The target is a GAF domain-containing protein from Lentzea.

Target sequence: MAMDDLRRLLDSVVATAQHVTSARAGSVALVEGGELVFRSATGPQGHALIGVRLPIGSGIAGYAVSSGQAIALDDVREDPRFARDLAESLGYVPRGIVAVPLDTDDEVVGVLELLDPAGEVELDVLSLLARQAALSITLARAFGALTGDTEAAELAKRLSRLGDRERLLVRAFLDYVG

Starting minibinder sequence: EEVSEEALEEAEEEFEEEFEELSEDPDVTDADLWFLYRAIYRRYIGDPADNPPAYLRFQRLFRRLMRRYLRR

In silico complex, binder last:
């Protein structure tokens, strides 16, 4: 999947999530090299948010990524996880935040956030959108590795998830080519 | 900087023990458990960028414990 296609998918996911929640703003940040990097955003300060990098443990987003749990907060100003200084530096301090991890079951690859949603929040719908985004990101990253560099770390990660039978087959192949 | 298997196992054992103890407190919050995760992670592992396999392994433990905690 080309990066332009992934960006368009993420923009569609954010737009859909913003629409169904009537949120003032929405965003997706991806886990990249120990950081959260905003790759899609809407709302009053959305354009300024694209490309912003945060430590992976930052704020409500960091909680969602670390825990793998979706969270909906009506008033983040009372929550000790909220990164108030960051929000102030961006010129928009929300009251409510919904954060849904982009979860592939093996890892959390990012987070979908909605700011100041109105009315009822359908976490099941957001979770479906987040799952689709997570799978698309995983495919895009795997495609990049196959068409570019294959790193030993990525191969080791794939091998570590194999069952006993698959490990025997891989071992036999490595012995043959060796 | 690479984290040894022994250090990672020690971190996991300590985290699981402290998580279970803290989760028995009727006043505990999800934020408290996350702050515990962050404190132990930083002490034993450090920066996620420096050791991605250790980060993912420790995160999987936290996710597993949180699912169990939230279902009780």
């Amino acid at each position: 999947m080309a990066m332009d296609d992934l960006r368009r998918l993420l923009d569609s996911v954010v737009a859909t999530a913003q629409h169904v929640t009537s949120a003032r703003a929405g965003s997706v940040a991806l886990v990249e090299g120990g950081e959260l990097v905003f790759r899609s955003a809407t709302g009053p300060q959305g354009h300024a948010l694209i490309g912003v990098r945060l430590p992976i443990g930052s704020g409500i987003a960091g909680y969602a990524v670390s825990s793998g749990q979706a969270i909906a907060l009506d008033d983040v100003r009372e929550d000790p996880r909220f990164a108030r200084d960051l929000a102030e530096s961006l010129g928009y301090v929300p009251r409510g935040i919904v954060a849904v991890p982009l979860d592939t079951d093996d890892e959390v690859v990012g987070v979908l956030e909605l700011l100041d949603p109105a009315g009822e929040v359908e976490l099941d719908v957001l979770s479906l959108l987040a799952r689709q985004a997570a799978l698309s990101i995983t495919l895009a990253r795997a495609f990049g590795a196959l068409t570019g560099d294959t790193e030993a770390a990525e191969l080791a990660k794939r091998l570590s998830r194999l069952g006993d039978r698959e490990r025997l087959l891989v071992r036999a192949f490595l012995d043959y080519v060796g | 900087e690479e984290v040894s298997e022994e250090a990672l196992e020690e971190a996991e054992e300590e985290f699981e023990e402290e998580f279970e103890e803290l989760s028995e407190d009727p006043d505990v919050t999800d934020a408290d458990l996350w702050f515990l995760y962050r404190a132990i992670y930083r002490r034993y592992i450090g920066d996620p960028a420096d050791n991605p396999p250790a980060y993912l392994r420790f995160q999987r433990l936290f996710r597993r414990l949180m699912r169990r905690y939230l279902r009780r």

Nothing here comes from measurement; every structure and every effect is predicted.

What happens if the binder changes F to W at position 35, Q to Y at position 59 and R to K at position 60?

Result: The candidate ranks far worse, and the starting design remains the parent sequence. In the parent, F35 on helix 2 rests against target P80. On helix 3, Q59 lies against target S66 and hydrogen-bonds to the backbone of V65, while R60 bonds to the target backbone at D106. The candidate cannot be placed reliably on the target. A bulky tyrosine may fit poorly where glutamine reached the backbone, but any of the three mutations could be responsible.

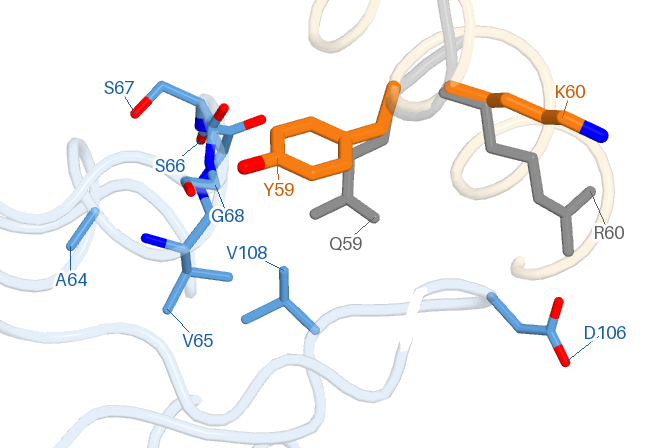
Q to Y at position 59 and R to K at position 60, overlaid on the parent's pose, with old side chains gray, new ones orange and target residues, including V65, S66 and D106, blue. These views use one predicted model apiece and draw its polar contacts as dashes; the text goes by what most predictions agree on, which may be fewer bonds.

How does the binder fare with Y to V at position 37, L to F at position 56 and R to P at position 63?

Result: These mutations are expected to reduce affinity sharply and are dropped. In the parent, Y37 sits against target S66 and L56 only grazes target E107. Binder R63 lies along target S67, G68 and V108 and forms a salt bridge with D103. No dependable binding mode emerges for the candidate. Proline is a plausible culprit, since it removes the charge and tends to break helices, though it is not tested alone.

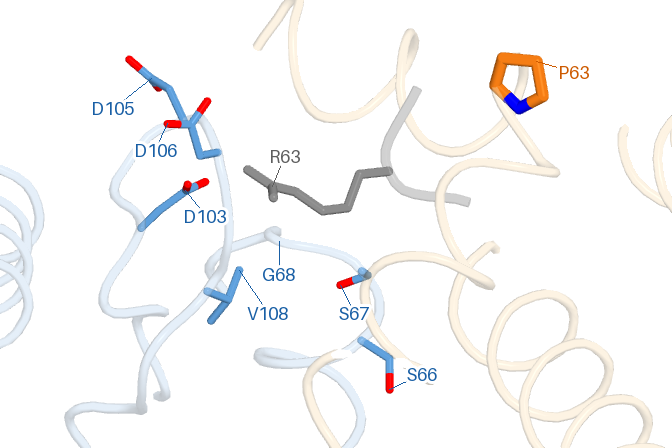
R to P at position 63, overlaid on the parent's pose near target S67, G68, D103 and V108.

What about Y to I at position 55, on its own?

Result: The ranking hardly moves, and the parent sequence stays. The tyrosine on helix 3 leans on target I56, which isoleucine only brushes. Elsewhere, binder F35 gains contact with target R81 and binder P52 with target G33, while the hydrogen bonds from binder W34 to target S66 and from binder R60 to target D106 disappear. The gains and losses may roughly cancel.

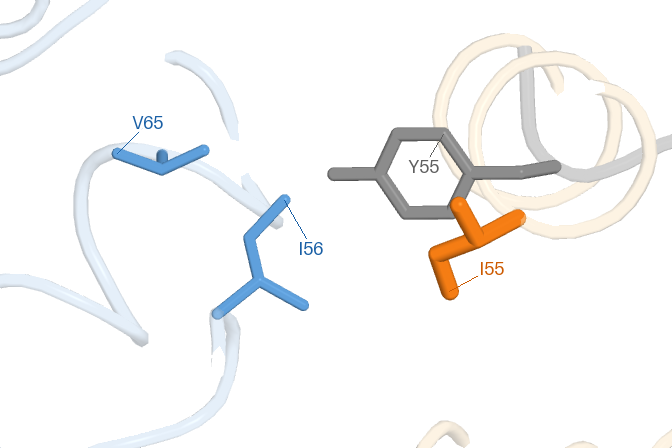
Y to I at position 55, with target I56 and V65.

What follows from D to E at position 30, R to H at position 38 and A to E at position 49?

Result: The modelled interaction gets weaker, so none is kept. On helix 2, the longer E30 adds a hydrogen bond to its contact with target Y63, and H38 settles against target G57, which arginine scarcely reached. In the binder's loop, E49 meets target P55, where alanine skimmed G33 and G34. Binder P52 and Y55 gain contacts too. However, binder Q59 and R60 lose their hydrogen bonds to the target backbone, which may outweigh these additions.

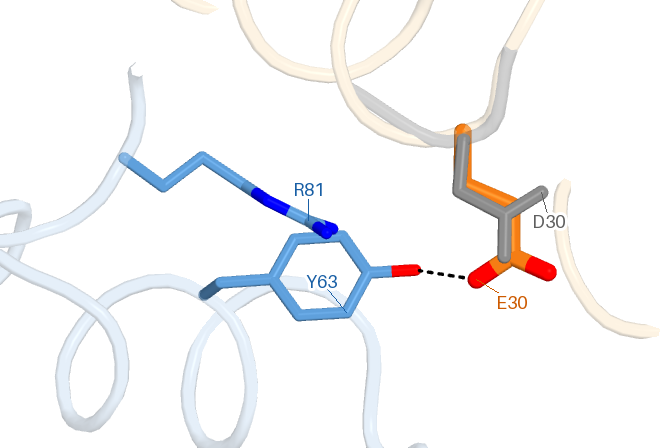
D to E at position 30, with target Y63 and R81.

Suppose helix 3 takes Y to Q at position 55, L to K at position 56 and R to Q at position 67: what then?

Result: This set is expected to hurt badly and is discarded. Binder Q55 still contacts target I56, and position 67 stays at the fringe of target Q69. Binder K56 even turns a faint contact with target E107 into a salt bridge. The contacts do not explain the drop.

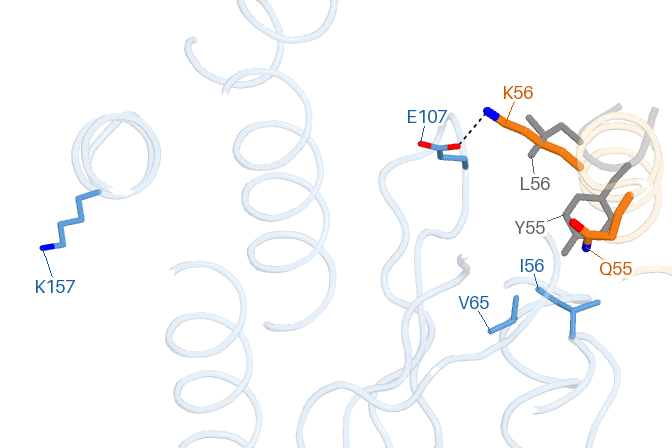
Y to Q at position 55 and L to K at position 56, with target I56, V65, E107 and K157.

Where does a candidate land with A to T at position 7, W to F at position 34 and P to M at position 48?

Result: It ranks better and becomes the parent sequence, with all three mutations. T7 on helix 1 has no lasting contact with the target, and M48 in the loop touches target I56 as proline did. F34 keeps tryptophan's place among target G57, G62, Y63 and R81, replacing the hydrogen bond to S66 with simple packing. Along helix 2, D30 now hydrogen-bonds to target Y63, F35 reaches target R81, and R38 bonds to the backbone of target G57. The smaller ring may let this helix seat more snugly, although the credit cannot be assigned to one mutation.

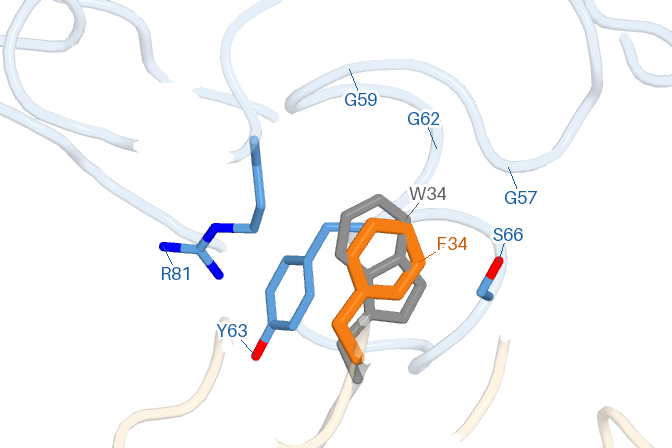
W to F at position 34, with target G57, G62, Y63, S66 and R81.

What does L to V at position 70 do?

Result: The mutation is expected to enhance affinity and is carried forward. Near the end of helix 3, valine rests on target Q69 just as leucine did. The differences appear elsewhere: binder D30 gains a salt bridge with target R81, and binder M66 gains contact with target S67 as binder R63 loses it. Perhaps the shorter side chain lets the binder settle at a slightly different angle.

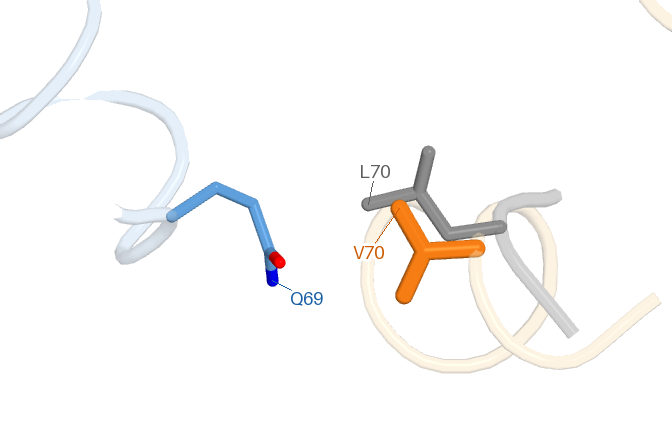
L to V at position 70, with target Q69.

How do R to E at position 38, L to Y at position 56 and F to Y at position 62 play out?

Result: Predicted binding becomes much weaker, and the parent sequence stands. Its R38 donates a hydrogen bond to the backbone of target G57, its L56 hardly meets target E107, and its F62 covers target S66 and S67. The candidate has no trustworthy placement. Glutamate cannot donate arginine's bond, and an added hydroxyl at position 62 might crowd a close fit, so either could contribute.

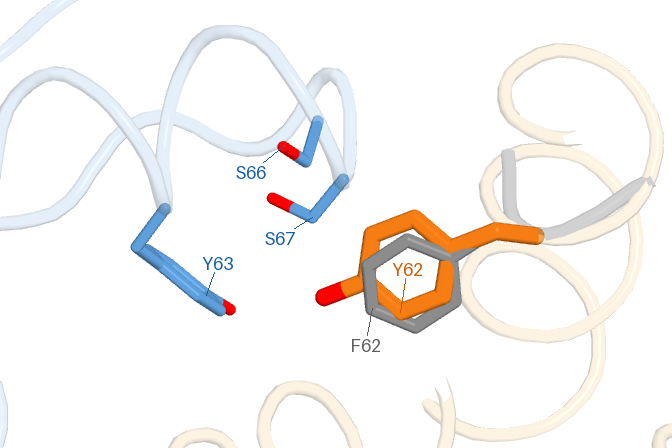
F to Y at position 62, overlaid on the parent's pose near target Y63, S66 and S67.

And if the only mutation is F to R at position 34?

Result: A large loss of affinity is predicted, so phenylalanine stays. Its ring nestles among target G57, G62, Y63, S66 and R81, whereas with arginine the binder finds no convincing position. Glycines leave backbone exposed for a flat, nonpolar ring to lie on. Arginine would probably bury a charge there, close to the like charge of target R81.

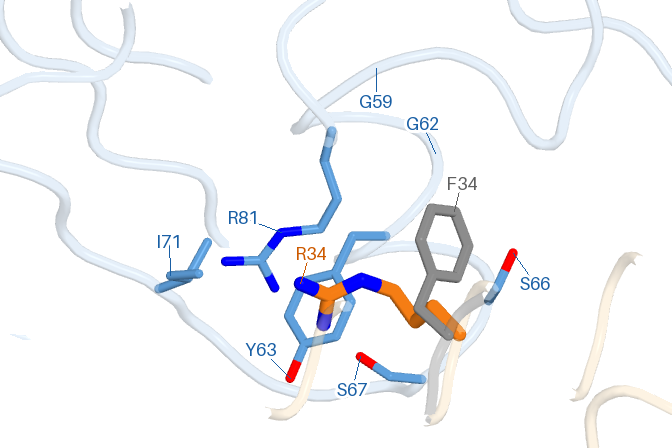
F to R at position 34, overlaid on the parent's pose near target G62, Y63, S66 and R81.

What is the effect of E to T at position 2, F to A at position 35 and I to V at position 45?

Result: The modelled interaction is about as strong as before, and the parent sequence is retained. Binder positions 2 and 45 make no persistent contact with the target in either form. Alanine gives up the packing of F35 against target P80 and R81, and binder F34, R38 and M48 also lose contacts. In exchange, binder A31 reaches target P80, binder Y55 hydrogen-bonds to target S66, and binder R63 returns to target S67. The ring at position 35 thus seems dispensable, at least in this combination.

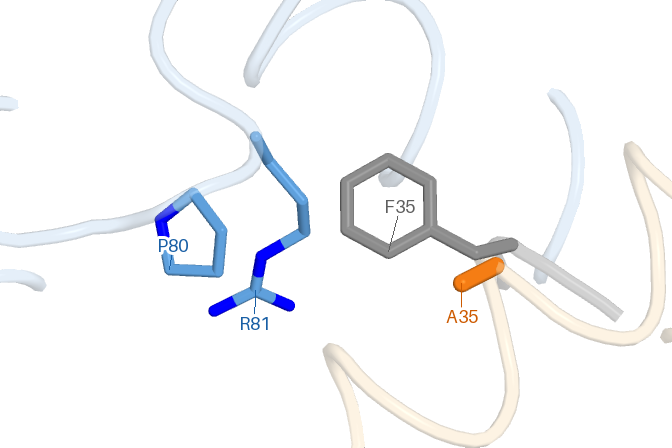
F to A at position 35, with target P80 and R81.

How does helix 2 respond to Y to F at position 37 together with R to K at position 38?

Result: The modelled interaction gets stronger, and both mutations enter the parent sequence. F37 lies against target S66 as tyrosine did, and K38 preserves the hydrogen bond to the backbone of target G57. On helix 3, P52 gains contact with target G33, Y55 hydrogen-bonds to target S66 and R63 regains target S67, while M66 leaves target Y63. Removing the hydroxyl may ease packing around target S66, but the lysine could matter as much.

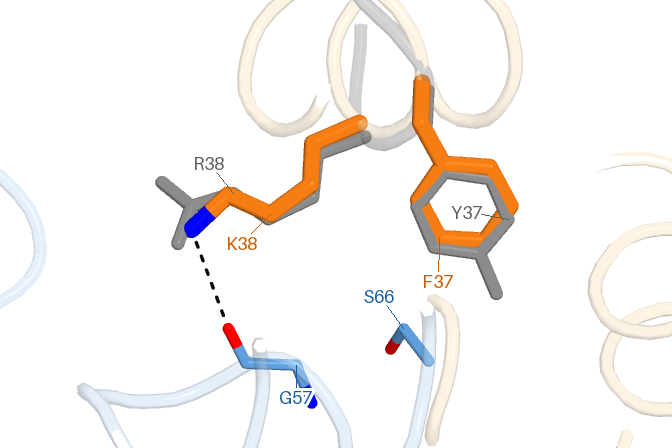
Y to F at position 37 and R to K at position 38, with target G57 and S66.

What comes of pairing F to Y at position 35 with R to V at position 63?

Result: The pair ranks far worse and is left behind. In the parent, F35 contacts target P80 and R81. Binder R63 stretches across target S67, E107 and V108, pairs with the charge of D103 and hydrogen-bonds to the backbone of D105. How the candidate would sit is uncertain, but a short, uncharged valine can make neither polar link. Since position 35 has tolerated alanine, the lost arginine is the likelier cause, although a larger ring at 35 might also interfere.

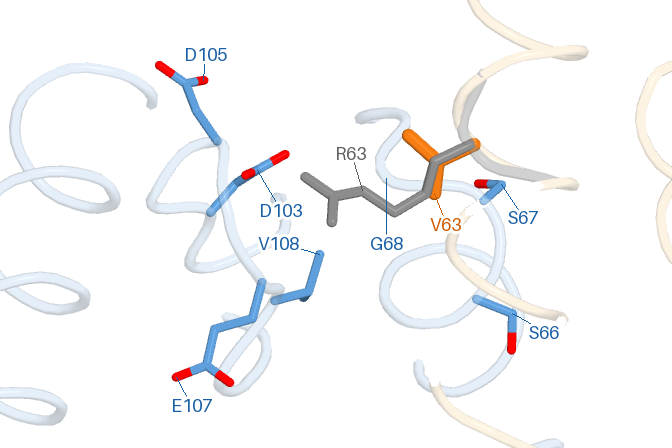
R to V at position 63, overlaid on the parent's pose near target S67, D103, D105, E107 and V108.

What would you expect from A to K at position 31 and Q to K at position 59?

Result: Together they are expected to hurt greatly, and neither is adopted. The parent's small A31 fits against target R81, and its Q59 touches target S66 while bonding to the backbone of V65. The candidate yields no reliable complex. Lysine at 31 may crowd and repel target R81, and lysine at 59 may fit poorly in glutamine's place, but the two effects cannot be separated.

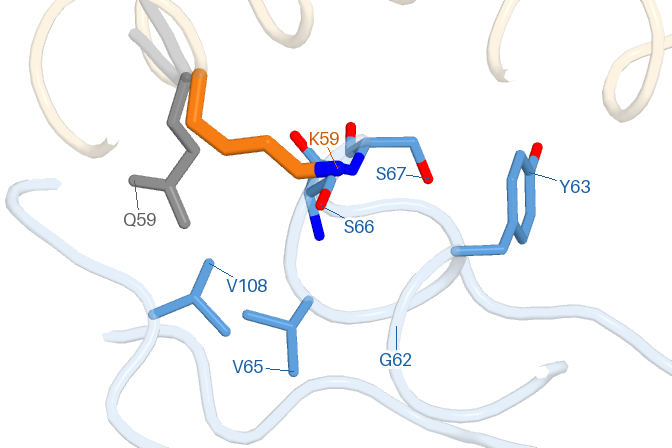
Q to K at position 59, overlaid on the parent's pose near target V65, S66 and S67.

How does F to I at position 37 compare with the parent sequence?

Result: It is expected to reduce affinity severely, so F37 remains. Phenylalanine lies against target S66, while the isoleucine candidate has no well-defined place on the target. Being hydrophobic is apparently not enough: a shorter, branched side chain probably lacks the reach and flat face of a ring. That reading also fits the tyrosine of the starting design and the poor showing of the candidate with valine here.

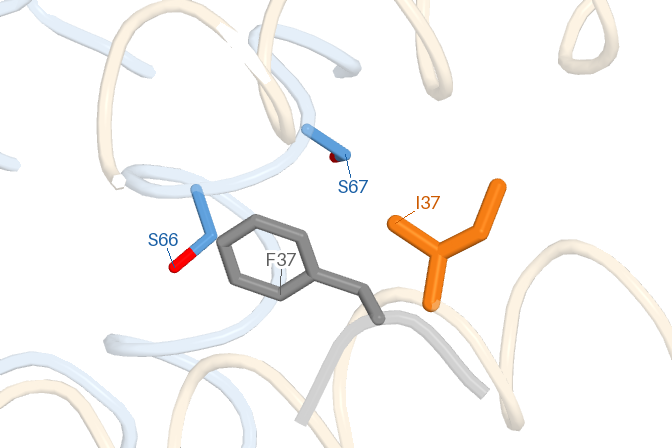
F to I at position 37, overlaid on the parent's pose near target S66 and S67.

What does A to E at position 49 do by itself?

Result: Predicted affinity is essentially unchanged, and alanine is kept. Both side chains touch target G34 from the binder's loop, where the added charge can probably stay in water. This suggests that the earlier drop involving E49 owed more to the mutations at positions 30 and 38, though the parent sequence has changed since then.

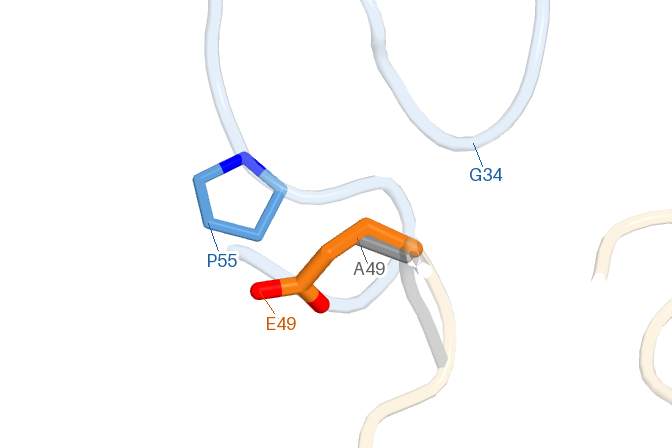
A to E at position 49, with target G34 and P55.

The best design overall is the parent sequence carrying T7, F34, F37, K38, M48 and V70. It ranks far better than the starting design, and its interface is predicted with confidence.

Final sequence: EEVSEETLEEAEEEFEEEFEELSEDPDVTDADLFFLFKAIYRRYIGDMADNPPAYLRFQRLFRRLMRRYVRR

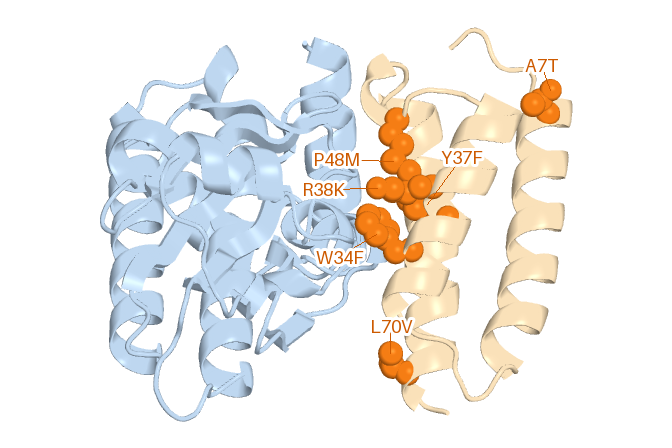
The whole final complex, with the target pale blue, the binder pale orange and the side chains that differ from the start as orange spheres.

So what does this target want from a binder? The predictions favor two helices laying aromatic rings over its glycine- and serine-rich surface from G57 to S67. The clearest cases are binder F34 and F37, where single mutations to arginine and isoleucine, respectively, are expected to be very costly. Binder F62 covers the same patch, though it is varied only alongside other mutations. At position 70, beside target Q69, valine is favored over leucine.

Around that core, the favored design keeps polar groups that match the target: an acidic D30 for target Y63 and R81, a hydrogen-bond donor at 38 for the backbone of target G57, Q59 for the backbone of target V65, and a long, positive R63 for target D103 and D105. It also keeps a small A31 beside target R81. Support for these choices comes from modelled contacts and combined mutations, so it is less direct. There appears to be room for alanine at 35, glutamate at 49 or isoleucine at 55.

The predictions argue against a positive charge at 34 or a short, branched side chain at 37 and, more tentatively, against lysine at 31, an acid at 38, or replacing Q59 or R63. They also show that a new salt bridge or hydrogen bond does not by itself guarantee a better ranking.